# A minibinder against a TlpA family disulfide reductase

The target is a TlpA family protein disulfide reductase from Amphibacillus.

Target sequence: MINLELYTPLPELHGATKWVNGKVTKKQLIANKKLTFIHFWSASSRLSLDNLPIIDRFHQSFNELMTVIAVHMPQTEKDLDLKVVCELIKSYQLSYPVYLDHQHYLTTLFENQYVPSYYLFNLEGNLSHVQLGSGGMKMLQKQVQTLINK

Starting binder sequence: LEEGLEYDSPEGRLRVVDFVNELVERSVERGDFRGARRALRALLAAARRKGDKQLQRYAERNLRRLR

Predicted complex (target, then binder):
Amino acid sequence: MINLELYTPLPELHGATKWVNGKVTKKQLIANKKLTFIHFWSASSRLSLDNLPIIDRFHQSFNELMTVIAVHMPQTEKDLDLKVVCELIKSYQLSYPVYLDHQHYLTTLFENQYVPSYYLFNLEGNLSHVQLGSGGMKMLQKQVQTLINK
Amino acid sequence: LEEGLEYDSPEGRLRVVDFVNELVERSVERGDFRGARRALRALLAAARRKGDKQLQRYAERNLRRLR
């Protein structure tokens, strides 16, 4: 489990089944001097799909100050279908990098049990906020704003 | 919420977290921090009954942030 206290560093983003919309590395994320916002979603999770437009608004609002990365976490055998997942990425018009976690490398490293979930790393690359579930998006936005203003 | 929170499935777990997050959000917007903390304590109690360490830590961290 990622320690929810401060100082948990951003992990290396190895092990992707595939990257869509480009690949990013930990080195690039730290060098960019931006927040790192990682969210987990699944093709089989209506709740996570319903929040994708909200995350797009965060991405648009904070694009100069925050890098958004989506992690697709399969929960069922049907979620392993790359064609289905890529079609959803296109239909929801996700413009930020998408890490396909079909072997659960990041899922295991984050100890992430459900989707949606949201992990916010500060400018130093240290975990500063974790939010689980689809509700409370205004609280999530406030946490982003708080870290930007530091 | 005074009646306690309960969940028996992954979907129920998400619904409970969503409910609490929304309630905390509305309470904080109104300055009702006692209500927000009460909702989080209800979540914490439910997570403890289930041995749900992830939600226990989640509730505890959010309680700390409200003070």

All structures and outcomes described here are computed predictions, and none comes from an experiment.

## The target loops around G135 and Y114

With E22I and E25Y applied to helix 1 of the starting binder, binding to the target is presumably reduced. In the parent sequence, the best design so far, E22 hydrogen-bonds to the backbone of target G136, and E25 to that of target K138 and M139. The variant has no reliably predicted binding mode, so neither replacement can be singled out. The parent sequence stays.

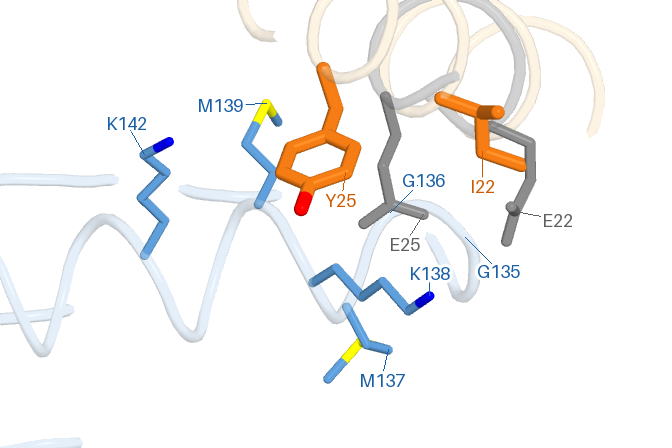
E22I and E25Y near target G135 to M139, with old side chains in gray, new ones in orange and target residues in blue. Only one of the repeated predictions is pictured each time, with dashes for its possible hydrogen bonds; some don't hold up in repeat predictions, and the text doesn't count them.

In the Q54F variant, the binder's predicted hold on the target is much stronger. Q54, on helix 3, rests against target Q113 alone, whereas F54 lies against E111, N112, Q113, Y114 and L132. The broad, nonpolar ring probably fills a space that glutamine leaves open. Binder D52 also gains a hydrogen bond to target Y114, while R13 loses one to Q113. Q54F joins the parent sequence.

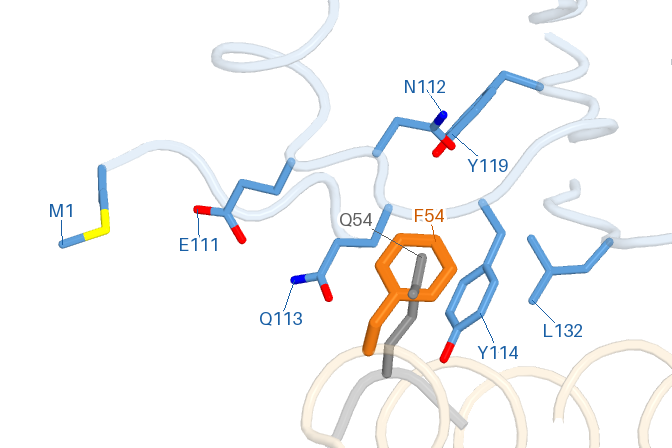
Q54F beside target E111 to Y114 and L132.

In the presence of N21V, modelled binding appears enhanced. N21, on helix 1, hydrogen-bonds to the backbone of target L132 and G135, while valine only grazes this region. Other bonds shift: binder R13 gains one to the backbone of target Q113 and the L14 backbone gains one to Y114, while D18 loses one to G135 and D52 to Y114. A small nonpolar residue may let the helix settle better. N21V is carried forward.

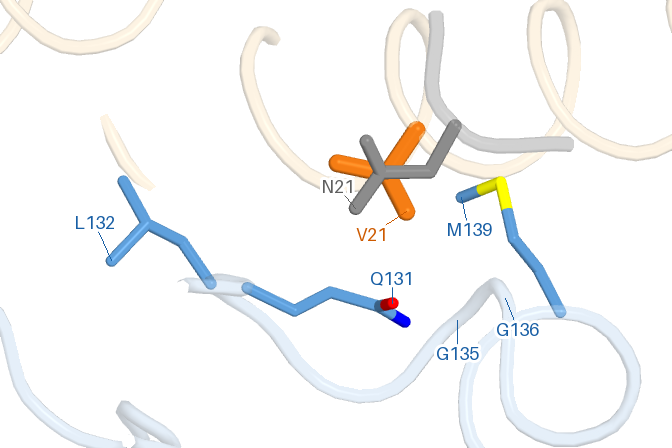
N21V near target Q131, L132, G135, G136 and M139.

With D18E, the binder is expected to bind less tightly. D18, on helix 1, hydrogen-bonds to the side chain and backbone of target S134. Glutamate keeps these bonds and also reaches target L47, Y114 and G133, but binder L14 loses its packing against Y114, and Y58 and R65 lose contacts too. The extra methylene may disturb the fit of its neighbours, and D18 stays.

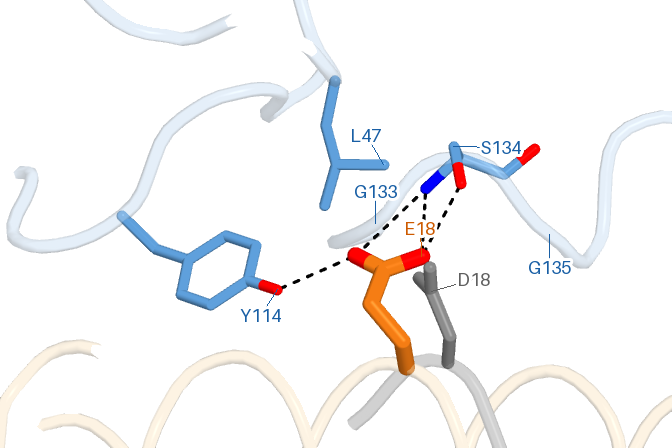
D18E among target L47, Y114 and G133 to G135.

With E25A applied, binding is presumably much reduced. E25 now hydrogen-bonds to the backbone of target M137, K138 and M139, at the start of a helix. Helix starts expose backbone NH groups that suit a carboxylate, and alanine cannot satisfy them. No dependable complex emerges for the variant, which suggests that E25 is an anchor. It remains in place.

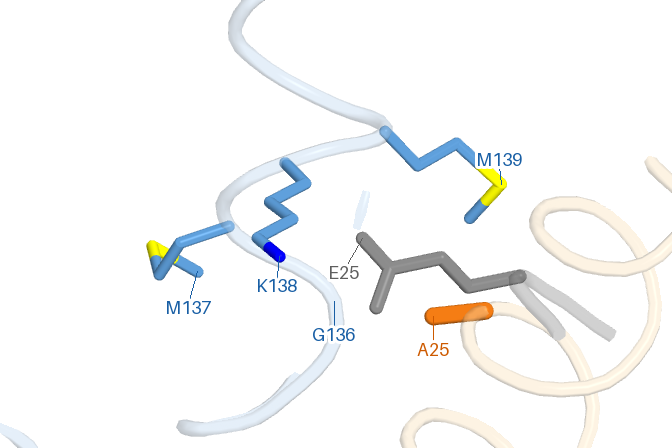
E25A at target G136 to M139.

In the E22R variant, the computed hold on the target is weaker. Glutamate and arginine both lie against target G135, and the only contact lost is a distant one, between binder R65 and target L6. The contacts offer little explanation, though a positive charge may be unwelcome near the start of the target helix. E22 stays.

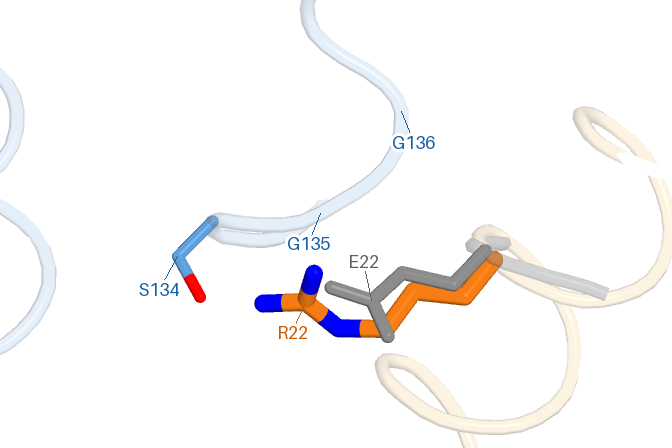
E22R beside target S134, G135 and G136.

## The flanks of the interface and the strand at V130

In the presence of R57K, predicted binding appears essentially unaffected. R57, on helix 3, only brushes target E111, while lysine forms a salt bridge with it. Ion pairs at the edge of an interface compete with water and often add little, which may be the case here. The parent sequence keeps R57.

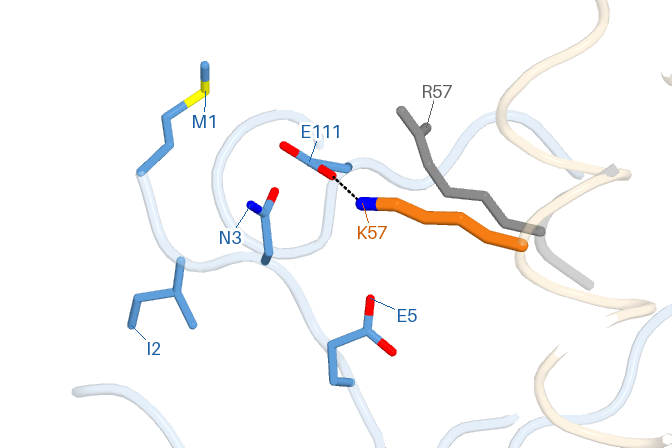
R57K near target E111 and the N-terminal residues M1 to N3 and E5.

With D18E and Y58R, the binder is expected to bind far less tightly. In the parent sequence, Y58 of helix 3 covers target strand residues V130, Q131 and L132, and D18 bonds to S134. The variant cannot be placed on the target with confidence. D18E alone is less damaging, so exchanging the ring for a flexible, charged chain probably adds to the loss. Neither replacement is kept.

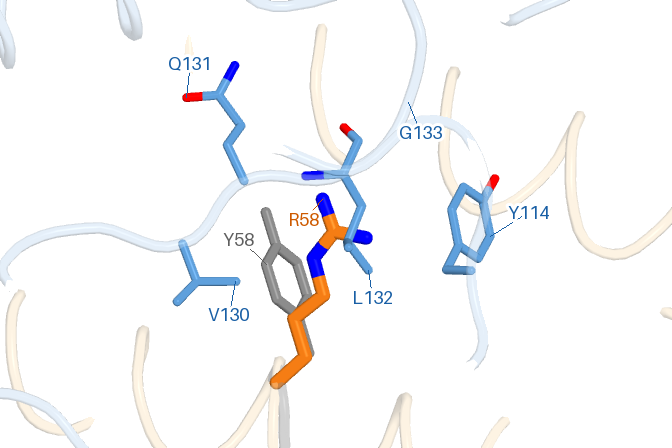
Y58R near target Y114 and V130 to G133, with the variant laid onto the pose of the parent sequence.

With E29S and R64K applied, binding is presumably reduced. Salt bridges link binder E29 to target K138 and binder R64 to target E5, and neither new residue keeps a lasting contact. E25 also loses its bond to the backbone of target M137. These ion pairs may help steady the complex, but their separate contributions are unknown. Both replacements are dropped.

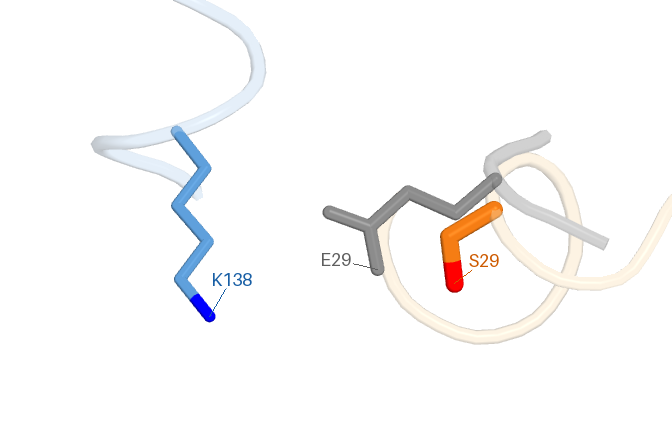
E29S opposite target K138.

## The approaches to target Y114

In the R13S variant, the predicted hold on the target is much weaker. R13, on helix 1, hydrogen-bonds to the backbone of target Q113, while serine makes no steady contact. The bond from the binder's L14 backbone to target Y114 also disappears, and new contacts from D18, D52 and L55 do not compensate. Arginine's reach seems to secure this end of the helix, and R13 stays.

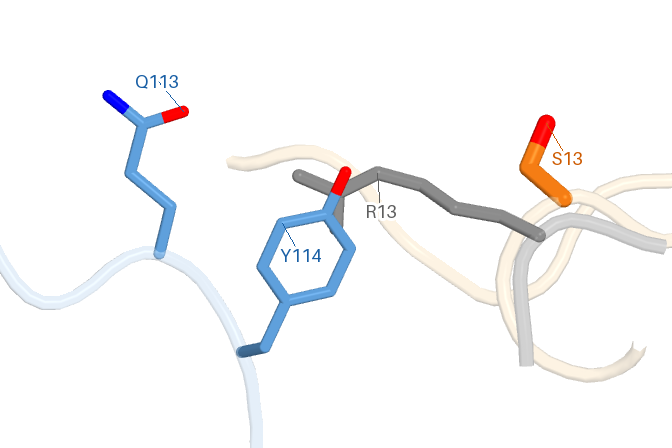
R13S beside target Q113 and Y114.

In the presence of L55E, modelled binding appears greatly diminished. L55, on helix 3, lies only lightly against target Y114 and L132. Glutamate has no stable contact there, and the binder adopts a different pose. A charge is probably costly in this nonpolar setting, or it may disturb the binder's own packing. L55 is retained.

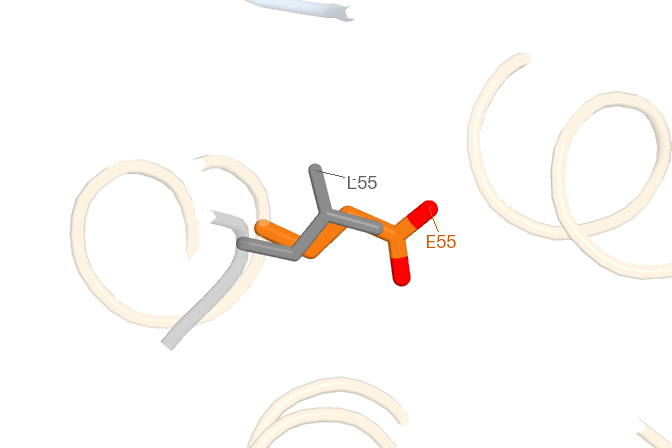
L55E, with the parent binder laid onto the new pose and no target residue close enough to be drawn.

## Helix 3 along the target's N-terminus and strand

With R57M, the binder is expected to bind less tightly. The faint contact between R57 and target E111 gives way to equally faint ones with target N3 and E5. Since lysine is tolerated here, the loss of positive charge near these target glutamates is a plausible cause. R57 stays.

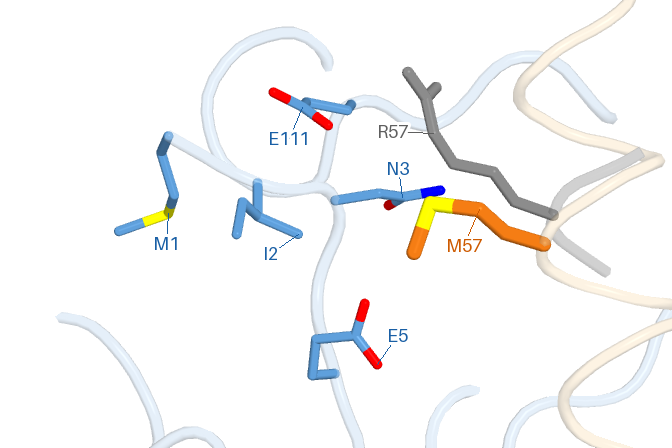
R57M near target N3, E5 and E111.

With E29N and Y58F applied, binding is presumably much reduced. Binder position 29 trades its salt bridge with target K138 for a hydrogen bond to K142. F58 still meets target Q131 and L132 but no longer V130, and binder E25 and R65 also lose contacts. Either the missing charge or the missing hydroxyl could be responsible, and neither replacement is kept.

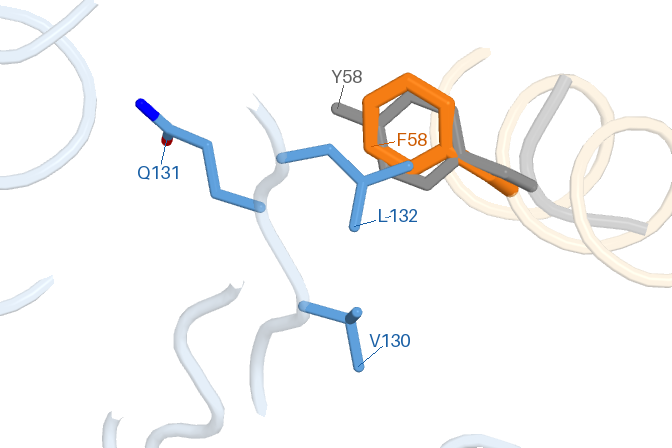
Y58F over target V130, Q131 and L132.

In the variant with R61L and N62H, the computed hold on the target is stronger. R61 lies against target L6 and V130, whereas leucine sits against L4 and L6, a natural nonpolar match. N62 merely skims target V130, whereas histidine hydrogen-bonds to its backbone. Binder R57 now engages target N3 and L4, and Y58 bonds to the backbone of L132, although V24 leaves M139. The credit cannot be divided, and both replacements enter the parent sequence.

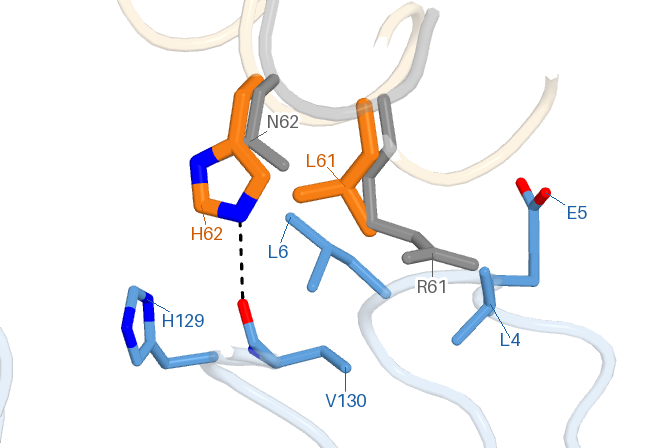
R61L and N62H beside target L4 to L6, H129 and V130.

## The two helices around target L132 and the neighbouring loops

In the presence of R13N and V17K, predicted binding appears greatly diminished. N13 loses arginine's contacts with target Q113 and Y114. K17 still lies against target Y114 and L132, as valine does, but brings a charge to a nonpolar spot. The bond from the binder's L14 backbone to Y114 vanishes, as with R13S, so shortening residue 13 may account for much of the loss. The parent sequence is unchanged.

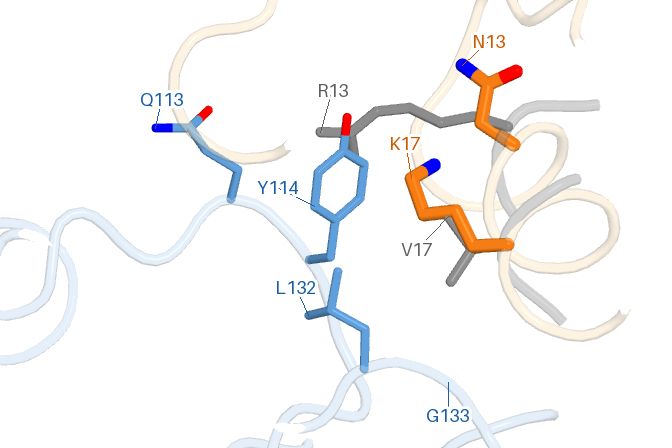
R13N and V17K near target Q113, Y114, L132 and G133.

With E25D and R57E, the binder is expected to bind less tightly. Aspartate keeps the backbone hydrogen bond to target M139 but loses those to M137 and K138, probably for lack of reach. E57 gives up arginine's bond to target N3 and only grazes L4. Both changes could contribute, in line with the earlier variants at these positions, and neither is carried forward.

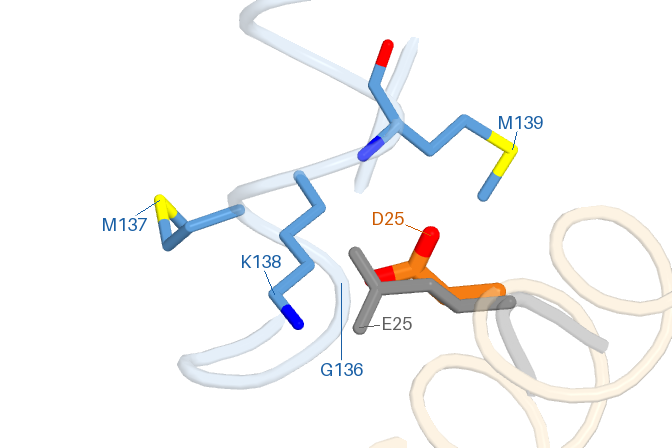
E25D at target G136 to M139.

With D18G and Y58F applied, binding is presumably much reduced. Glycine loses the hydrogen bonds to target S134 and may also loosen helix 1. F58 still covers target V130 to L132 but, lacking a hydroxyl, loses the bond to the L132 backbone. Binder R57 also lets go of target N3. The two effects cannot be separated, and both replacements are discarded.

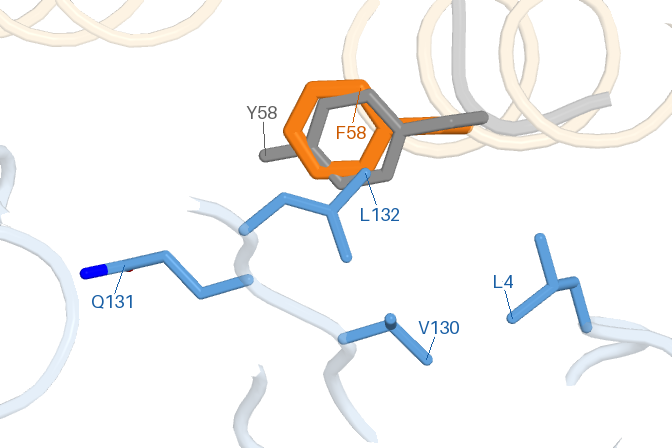
Y58F near target L4 and V130 to L132.

In the L55V variant, the predicted hold on the target is about the same. Valine keeps a light contact with target Y114 but not with L132, and hydrogen bonds from binder L14 and R65 lapse at no evident cost. Set beside L55E, this suggests that nonpolar character matters more here than exact size. The parent sequence keeps L55.

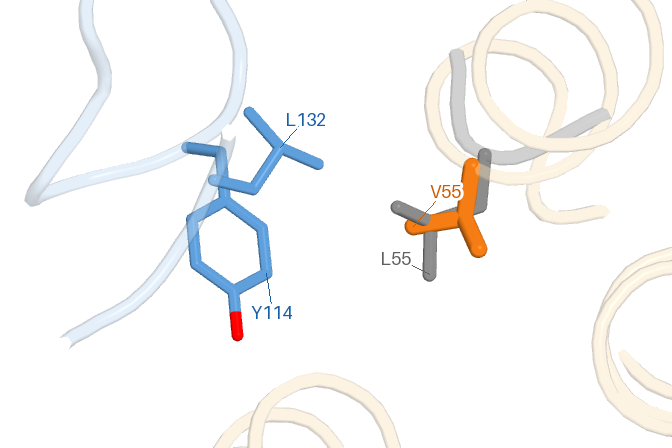
L55V near target Y114 and L132.

In the presence of F54L, modelled binding appears greatly diminished. F54 lies against target L4, N112, Q113, Y114 and L132, of which leucine reaches only L4 and Q113. Binder L14 also loses its contact with target L47 and its backbone bond to Y114. As glutamine also does much worse, the site seems to need the breadth of a ring rather than hydrophobicity alone. F54 stays.

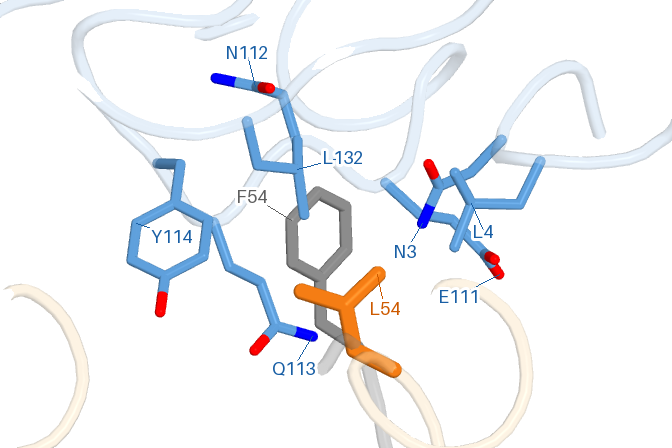
F54L among target N3, L4, E111 to Y114 and L132.

## The interface as a whole

The best design carries N21V, Q54F, R61L and N62H. It is predicted to bind far more strongly than the starting binder, through a confidently modelled interface.

Final binder sequence: LEEGLEYDSPEGRLRVVDFVVELVERSVERGDFRGARRALRALLAAARRKGDKFLQRYAELHLRRLR

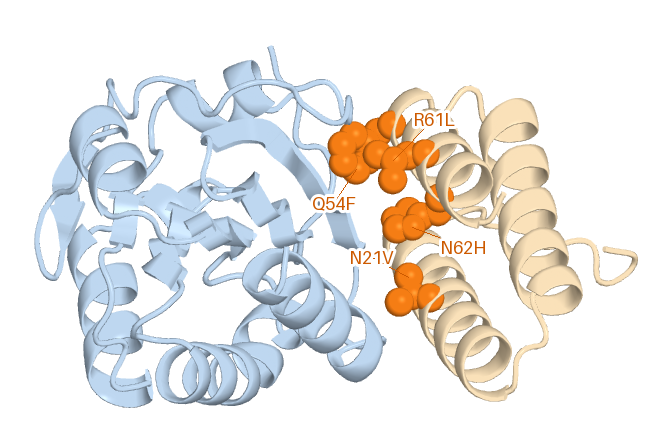
The final complex, with the target in pale blue, the binder in pale orange and the side chains that differ from the start as orange spheres.

The predictions favor a nonpolar centre around target Y114 and L132. The clearest preference is for an aromatic ring at binder position 54. L14 and V17 lie against the same patch, position 55 accepts leucine or valine, and valine is preferred to asparagine at 21. Y58 covers the target strand, although its replacements appear only in pairs. Further along, L61 against target L4 and L6 is favored together with H62 at the V130 backbone.

Around this centre, the predictions favor polar side chains of the right length, often bonded to the target's backbone: R13 to Q113, D18 to S134 and E25 to the helix start at M137 to M139. They also favor a positive residue at binder position 57 and, less certainly, E29 opposite target K138.

The changes to avoid, by these predictions, are shortening binder residues 13 or 25, lengthening 18, losing the ring at 54, and placing arginine at 22, glutamate at 55 or methionine at 57. Added contacts are no guarantee of improvement, as D18E and R57K show, so each replacement is best judged by its modelled effect on the whole interface.